# Mutations in a minibinder against a bacterial transcriptional regulator

The target is a bacterial transcriptional regulator, or possibly one domain of it.

Target sequence: MTDAELFRALGNDRRLQILAWLKDPTAHFPPQRDGDLIEDGVCGQLIAEKLGINASTLSEHMRVLQGCGLVIAKRIKQWTFYRRNGERLQALASIVGGI

Starting binder sequence: MNKKEIKKEIKKISKEVKKAMAEKDEKKKEEMGKKVKKKMIKLSEEIIKNFGGDEDDKKLLEKIKKLPPKKVGIMYAIMNLIFLRRQN

Modelled complex:
């Protein structure tokens, strides 16, 4: 992972807020009709609504977070659900700290 | 410091990092970088102390300390990684 990729992922206030909410999604999001908040993650629409941004802007943030492995996406029907990848956060510490 | 106070300080540092990265005068940029680097080190130490940081968090802090002042963006990202890890 390059310095630029790391800064893009973790240097943005909105992406940090997304990761913080996804640590404990039941504390921040209502129950979902499809997909379990813990098992499947949070529907992208709910995240976008909470940030006050459109779906396209949210998809951009999530693509960045997925690209570095910090978020896992799961498609159920027409909806995409996102959960935080805690194992990747731990592995990044070793990779970044080793540099 | 509690989690809310840390988040508030991170937002203040975010603004200073953005200003430093946008600065075109190399001497001003380096001075701004030195100043915000000290703040990031101090806040990272507070996070590690308050939330029981492990060996990897301490290595991340040492990385911030070794980076030159112009690398404020990567320092900020590393500080955020420490904070995210300690919220788990």
């Amino acid at each position: 992972m390059t310095d630029a990729e790391l800064f893009r992922a973790l240097g943005n206030d909105r992406r940090l807020q997304i990761l913080a909410w996804l640590k404990d999604p039941t504390a921040h999001f209502p129950p979902q009709r499809d997909g379990d908040l813990i098992e499947d993650g949070v529907c992208g629409q709910l995240i976008a609504e909470k940030l006050g941004i459109n779906a396209s802007t949210l998809s951009e943030h999530m693509r960045v977070l997925q690209g570095c492995g910090l978020v896992i996406a799961k498609r159920i029907k027409q909806w995409t659900f996102y959960r935080r990848n805690g194992e990747r956060l731990q592995a990044l510490a070793s990779i970044v700290g080793g540099i | 410091m509690n989690k809310k106070e840390i988040k508030k300080e991170i937002k203040k540092i975010s603004k200073e990092v953005k200003k430093a990265m946008a600065e075109k005068d190399e001497k001003k940029k380096e001075e701004m970088g030195k100043k915000v680097k000290k703040k990031m080190i101090k806040l990272s130490e507070e996070i590690i102390k308050n939330f029981g940081g492990d060996e990897d968090d301490k290595k991340l802090l040492e990385k911030i300390k070794k980076l030159p002042p112009k690398k404020v963006g990567i320092m900020y990202a590393i500080m955020n990684l420490i904070f995210l890890r300690r919220q788990n």

All structures and binding outcomes here are computed predictions, not assay results.

## V36I

Val36, in the binder's second helix, makes no lasting contact with the target. The V36I mutant is predicted to bind more loosely than its parent, the best design so far. Ile36 makes no contact either, but the binder shifts, and its Leu60 leaves target Ala93 and Val96. The effect is presumably indirect.

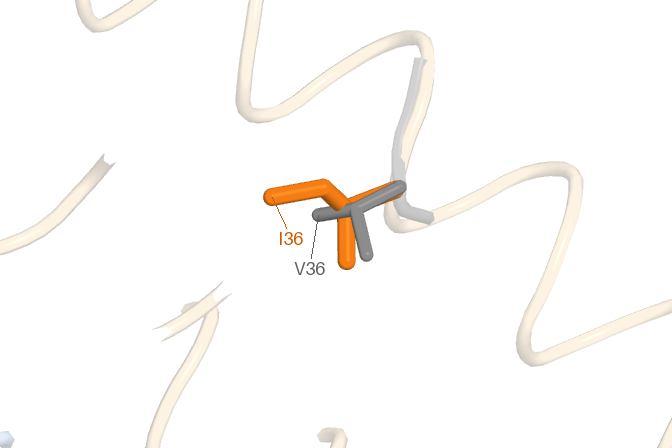
V36I, with the parent overlaid on the new pose and the old side chain gray, the new orange and no target residue (otherwise blue) within range. Throughout, dashed lines are the polar contacts of just the one model drawn; the discussion ignores those that don't recur across predictions.

## S14A and K71R

Binder Ser14 grazes target Asp13, while Lys71, in a loop, forms a salt bridge with target Asp3. Together the mutations give a probable loss in computed affinity. Arg71 keeps the bridge, but Ala14 loses contact and binder Tyr76 no longer hydrogen-bonds to Asp13. Neither mutation can be blamed alone.

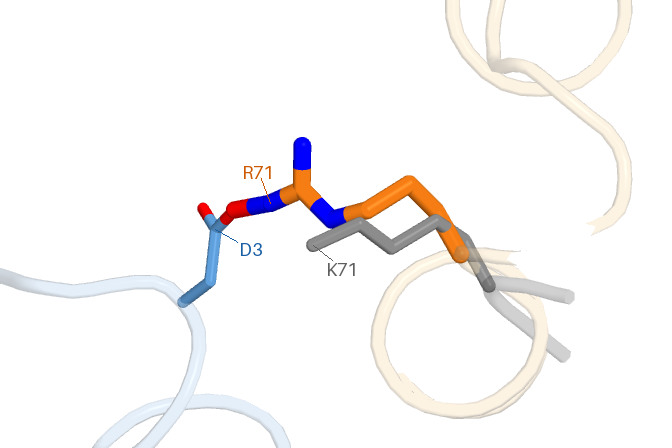
K71R beside target Asp3.

## L81R and R85A

In the binder's fourth helix, Leu81 rests against target Leu10, Leu92 and Ala93, and Arg85 touches Ala93 and hydrogen-bonds to Gln90. What follows from the pair is little net effect on modelled binding, and the parent stays. The binder moves, Arg81 bonds to the backbone of target Gly98, and Ala85 makes no contact. New packing on target Phe7 may offset the losses.

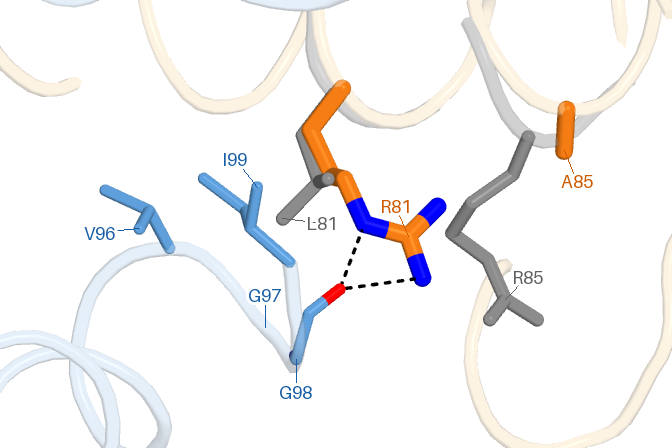
L81R and R85A near target Val96, Gly97, Gly98 and Ile99, with the parent overlaid on the new pose.

## K71M

Here the binder's Lys71, partner of target Asp3, is replaced alone. The mutant is expected to hold the target more loosely. Uncharged methionine only brushes Asp3 and the pose shifts, suggesting that the salt bridge helps position the binder.

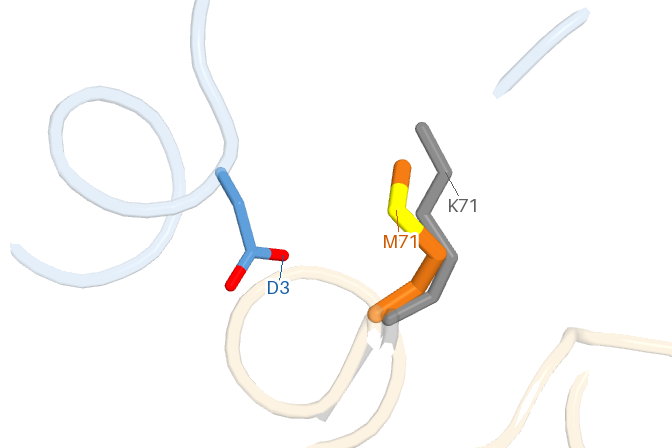
K71M near target Asp3, with the parent overlaid on the new pose.

## L81M

This mutation exchanges the branched leucine facing target Leu10, Leu92 and Ala93 for a flexible, unbranched side chain. The prediction is a loss in affinity. The binder settles differently, with Met81 against target Val96 and Ile99, so hydrophobicity alone seems insufficient to preserve the original seating.

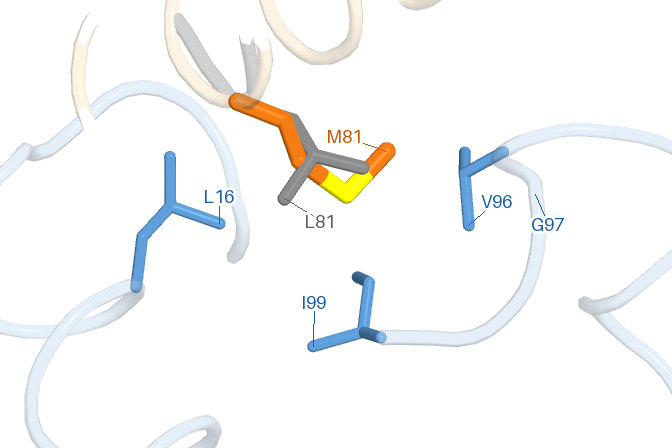
L81M with target Leu16, Val96, Gly97 and Ile99, the parent overlaid on the new pose.

## K59Y

Lys59, in the binder's third helix, lightly touches target Gly97. With tyrosine there, modelled binding is severely impaired, and no reliable pose emerges. A rigid ring may fit poorly, though so faint an original contact explains little.

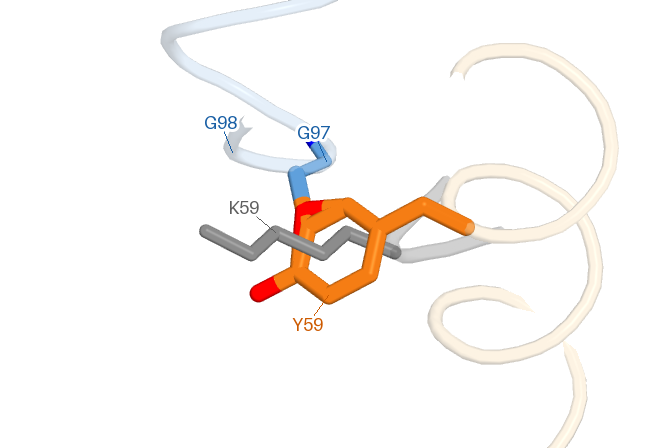
K59Y near target Gly97 and Gly98.

## A77E

Binder Ala77 lies against target Leu6 and Leu10. The A77E mutant is predicted to bind far more loosely and cannot be placed with confidence. Glutamate probably brings too much bulk, and an unpaired charge, to a close hydrophobic contact.

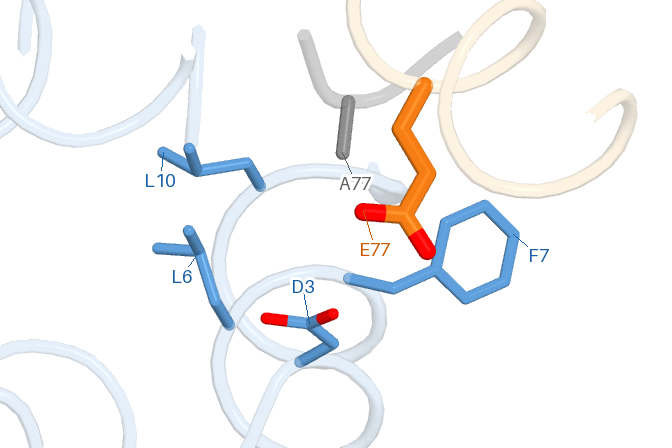
A77E among target Asp3, Leu6, Phe7 and Leu10.

## F83Y

Phe83, in the binder's fourth helix, has no consistent target contact. Adding a hydroxyl gives a gain in computed affinity, and this mutant becomes the parent. Tyr83 packs against target Leu16, and binder Lys18 gains a salt bridge to target Asp13. No hydrogen bond to the target appears for the hydroxyl, so the benefit may lie in how the ring sits.

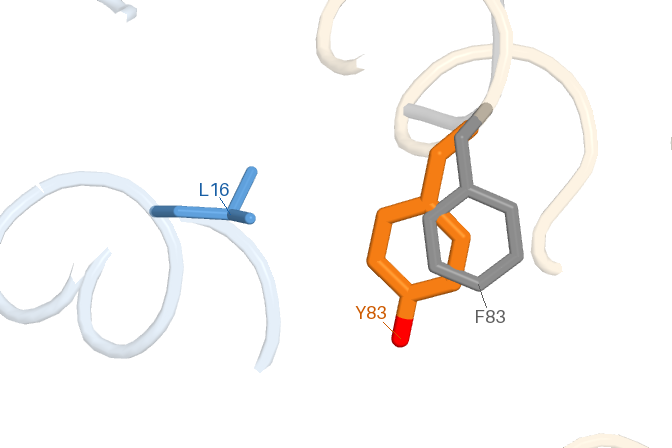
F83Y beside target Leu16.

## K3I and D56E

Binder Lys3 makes no stable target contact, and Asp56, in the third helix, just reaches target Ser94. The pair enhances modelled binding, and both are carried forward. Ile3 remains off the interface, whereas Glu56 lies against target Ala93 and Ser94 and bonds to the latter's backbone. Glutamate's longer reach is a plausible cause, but it is not tested alone.

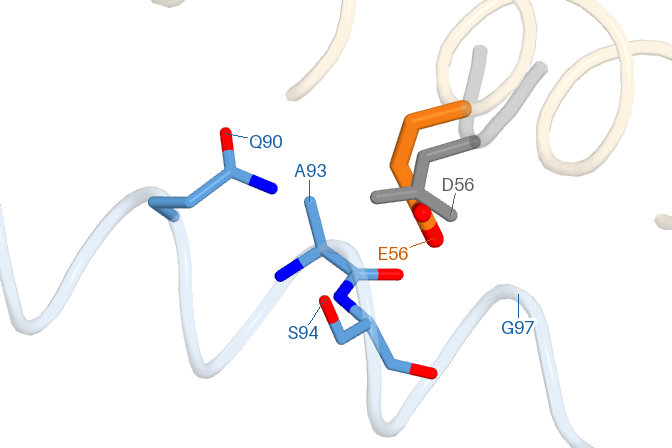
D56E with target Gln90, Ala93, Ser94 and Gly97.

## K7E

Lys7, in the binder's first helix, does not engage the target. With its charge reversed, the mutant is predicted to bind more tightly and becomes the parent. Glu7 makes no contact either. Elsewhere, binder Tyr83 gains target Ala20 and Lys59 packs on Gly97, while binder Lys63 releases target Ile99. Altered charge balance within the lysine-rich helix might be responsible.

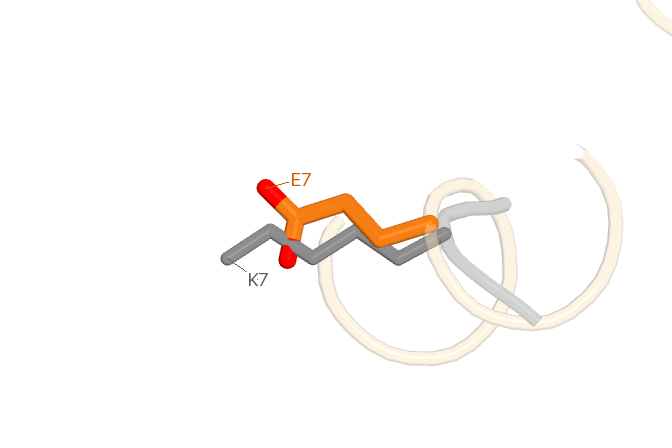
K7E, with no target residue near enough to draw.

## L84Y

Binder Leu84 nestles among target Leu16, Leu19, Ala20 and Leu89, and has a backbone hydrogen bond with target Arg84. Tyrosine brings a large predicted loss in affinity. No trustworthy pose remains, probably because the ring overfills a pocket suited to leucine.

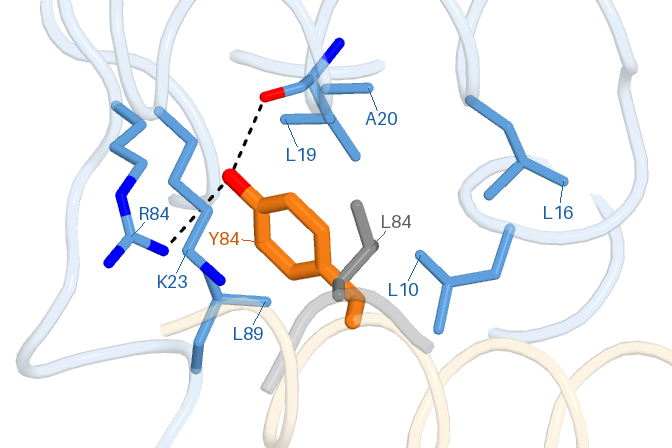
L84Y amid target Leu10, Leu16, Leu19, Ala20, Lys23, Arg84 and Leu89.

## M21W and Y83F

Binder Met21 contacts target Phe7, and Tyr83 covers target Leu16 and Ala20. The two mutations together impair modelled binding. Trp21 still meets Phe7, but Phe83 only skims its neighbours. This agrees with the earlier advantage of tyrosine, although tryptophan may also contribute.

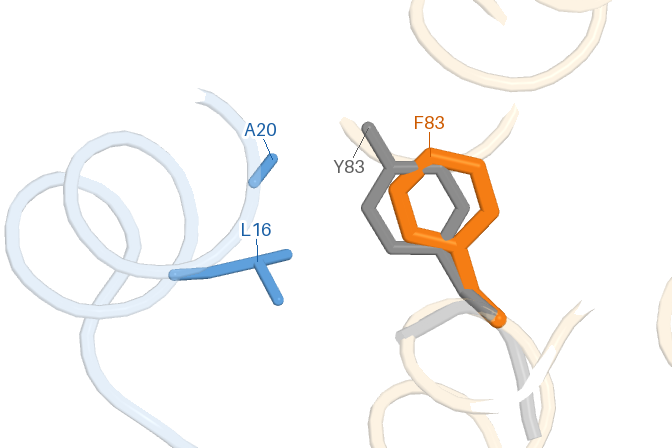
Y83F beside target Leu16 and Ala20.

## N80D and N88W

Binder Asn80 hydrogen-bonds to the backbone of target Leu10 and touches Leu16, while the terminal Asn88 brushes target Lys23. This mutant is expected to bind much more loosely, with no dependable pose. Aspartate cannot donate a hydrogen bond as the amide can, a possible cause that cannot be separated from the added tryptophan.

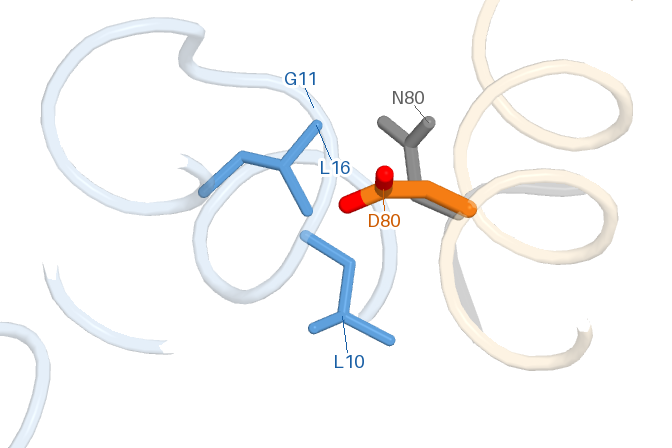
N80D near target Leu10, Gly11 and Leu16, with the mutant overlaid on the parent's pose.

## I78M and L81F

Binder Ile78 meets target Val96, and Leu81 now sits among target Leu10, Leu89, Leu92 and Ala93. The computed result is a steep loss in affinity. Both replacements touch more of the target, Met78 adding Ile99 and Phe81 adding Val96, yet binder Met21 leaves target Phe7 and Glu56 leaves Ser94. Their combined bulk may prise other contacts apart.

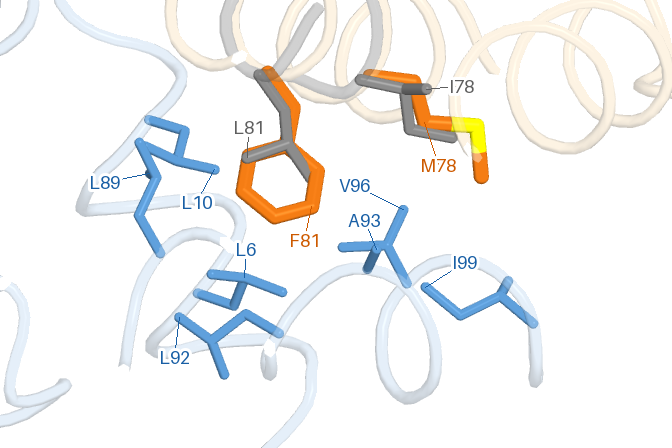
L81F and I78M with target Leu6, Leu10, Leu89, Leu92, Ala93, Val96 and Ile99.

## N80L

Binder Asn80, bonded to the target's Leu10 backbone, now gives way to a nonpolar residue of similar size. A large impairment of predicted binding follows. Leu80 touches target Leu10 and Leu16 without the hydrogen bond, and binder Tyr76 loses its bond to target Asp13. As with aspartate, the missing side-chain donor is a likely explanation.

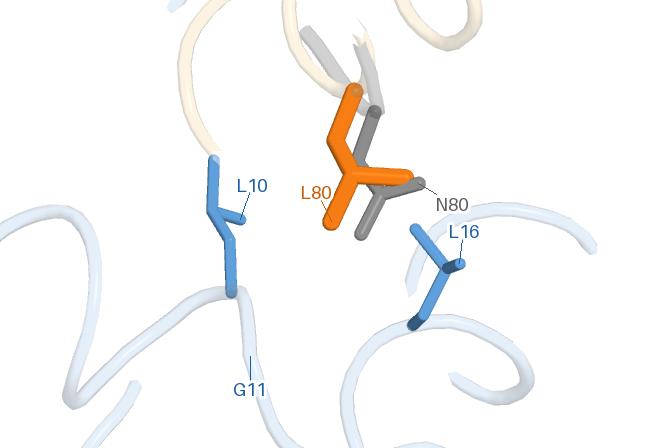
N80L beside target Leu10, Gly11 and Leu16.

## I74L

Ile74, early in the binder's fourth helix, leans on target Asp3. The I74L mutant is predicted to bind much like the parent, which is retained. Leucine keeps that contact, although binder Ala77 loses target Leu10. The branching of this side chain apparently matters little.

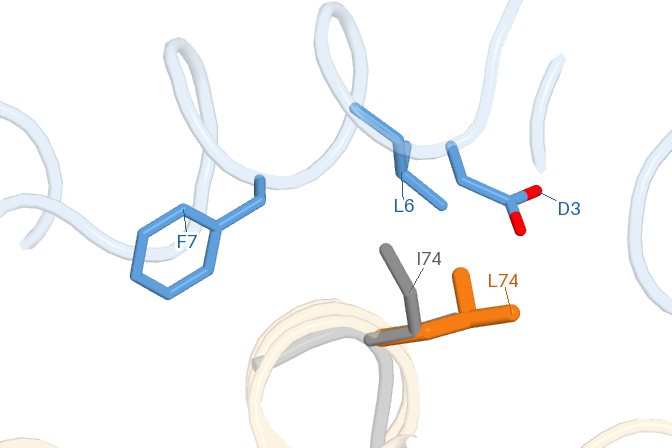
I74L near target Asp3, Leu6 and Phe7.

## R86M

Arg86, in the binder's terminal loop, lies against target Lys23 and shares a backbone hydrogen bond with it. Methionine probably makes no real difference to computed affinity and is not adopted. The packing goes but the bond persists, consistent with an interaction that needs no particular side chain.

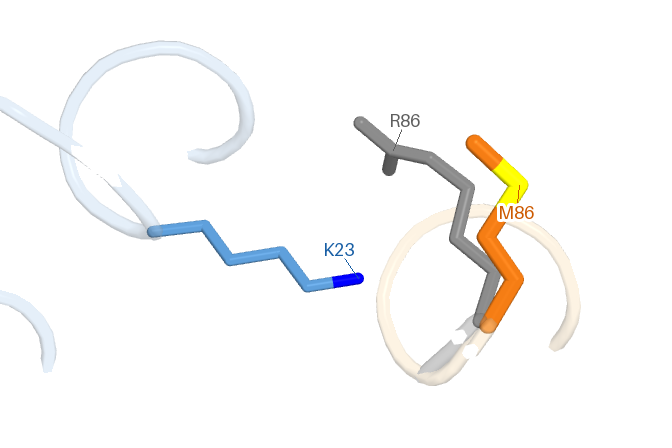
R86M beside target Lys23.

## R85Y

Binder Arg85 stretches across target Leu89 and Ala93 and hydrogen-bonds to Gln90. With tyrosine, modelled binding is greatly impaired. The ring touches only Gln90, without the hydrogen bond. Since alanine was tolerated alongside L81R, albeit in a shifted pose, poor accommodation of the ring may matter as well as the lost bond.

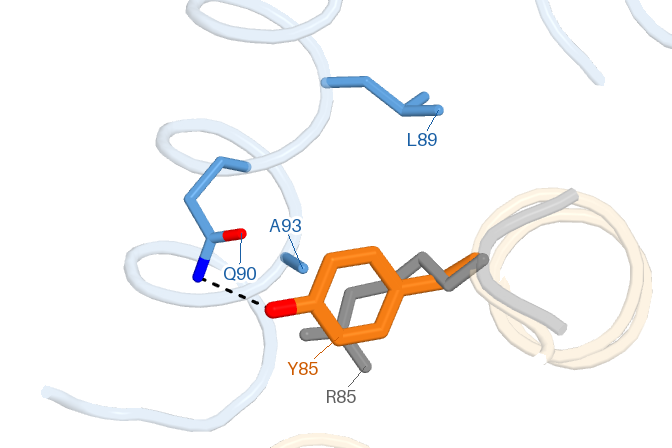
R85Y with target Leu89, Gln90 and Ala93.

## The final design and what the target favors

The best design carries K3I, K7E, D56E and F83Y. It is predicted to bind far better than the starting binder, through a confidently modelled interface.

Final binder sequence: MNIKEIEKEIKKISKEVKKAMAEKDEKKKEEMGKKVKKKMIKLSEEIIKNFGGDEEDKKLLEKIKKLPPKKVGIMYAIMNLIYLRRQN

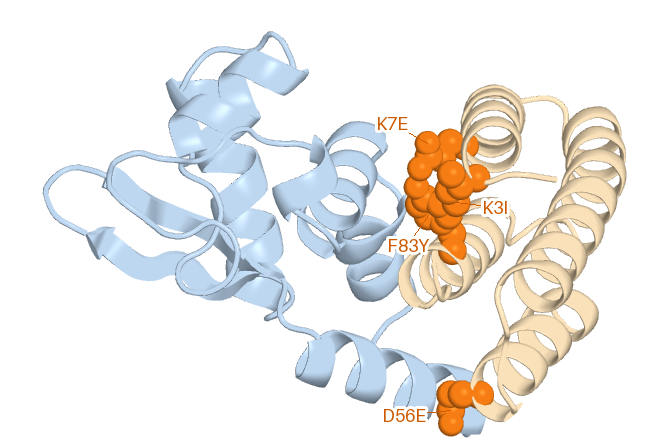
The final complex, with the target pale blue, the binder pale orange and side chains that differ from the start as orange spheres.

The predictions favor a binder whose fourth helix fits closely against the target's hydrophobic helical surface. That means a small alanine at binder position 77 against target Leu6 and Leu10, leucine at 81 against Leu10, Leu89, Leu92 and Ala93, and leucine at 84 among Leu16, Leu19, Ala20 and Leu89. Within this surface, binder position 80 appears to need an amide that can bond to the target's Leu10 backbone.

Around that core, they favor binder Tyr83 over target Leu16 and Ala20, Arg85 reaching target Gln90, and Lys71 paired with target Asp3. The better designs also place binder Glu56 by target Ser94 and carry Glu7 away from the interface. Binder positions 74 and 86 tolerate the substitutions tried.

The changes to avoid, on these predictions, are glutamate at binder position 77, loss of the amide at 80, tyrosine at 59, 84 or 85, and added bulk at 78 and 81 together. At this site, close fit and well-placed polar groups appear to count for more than larger side chains.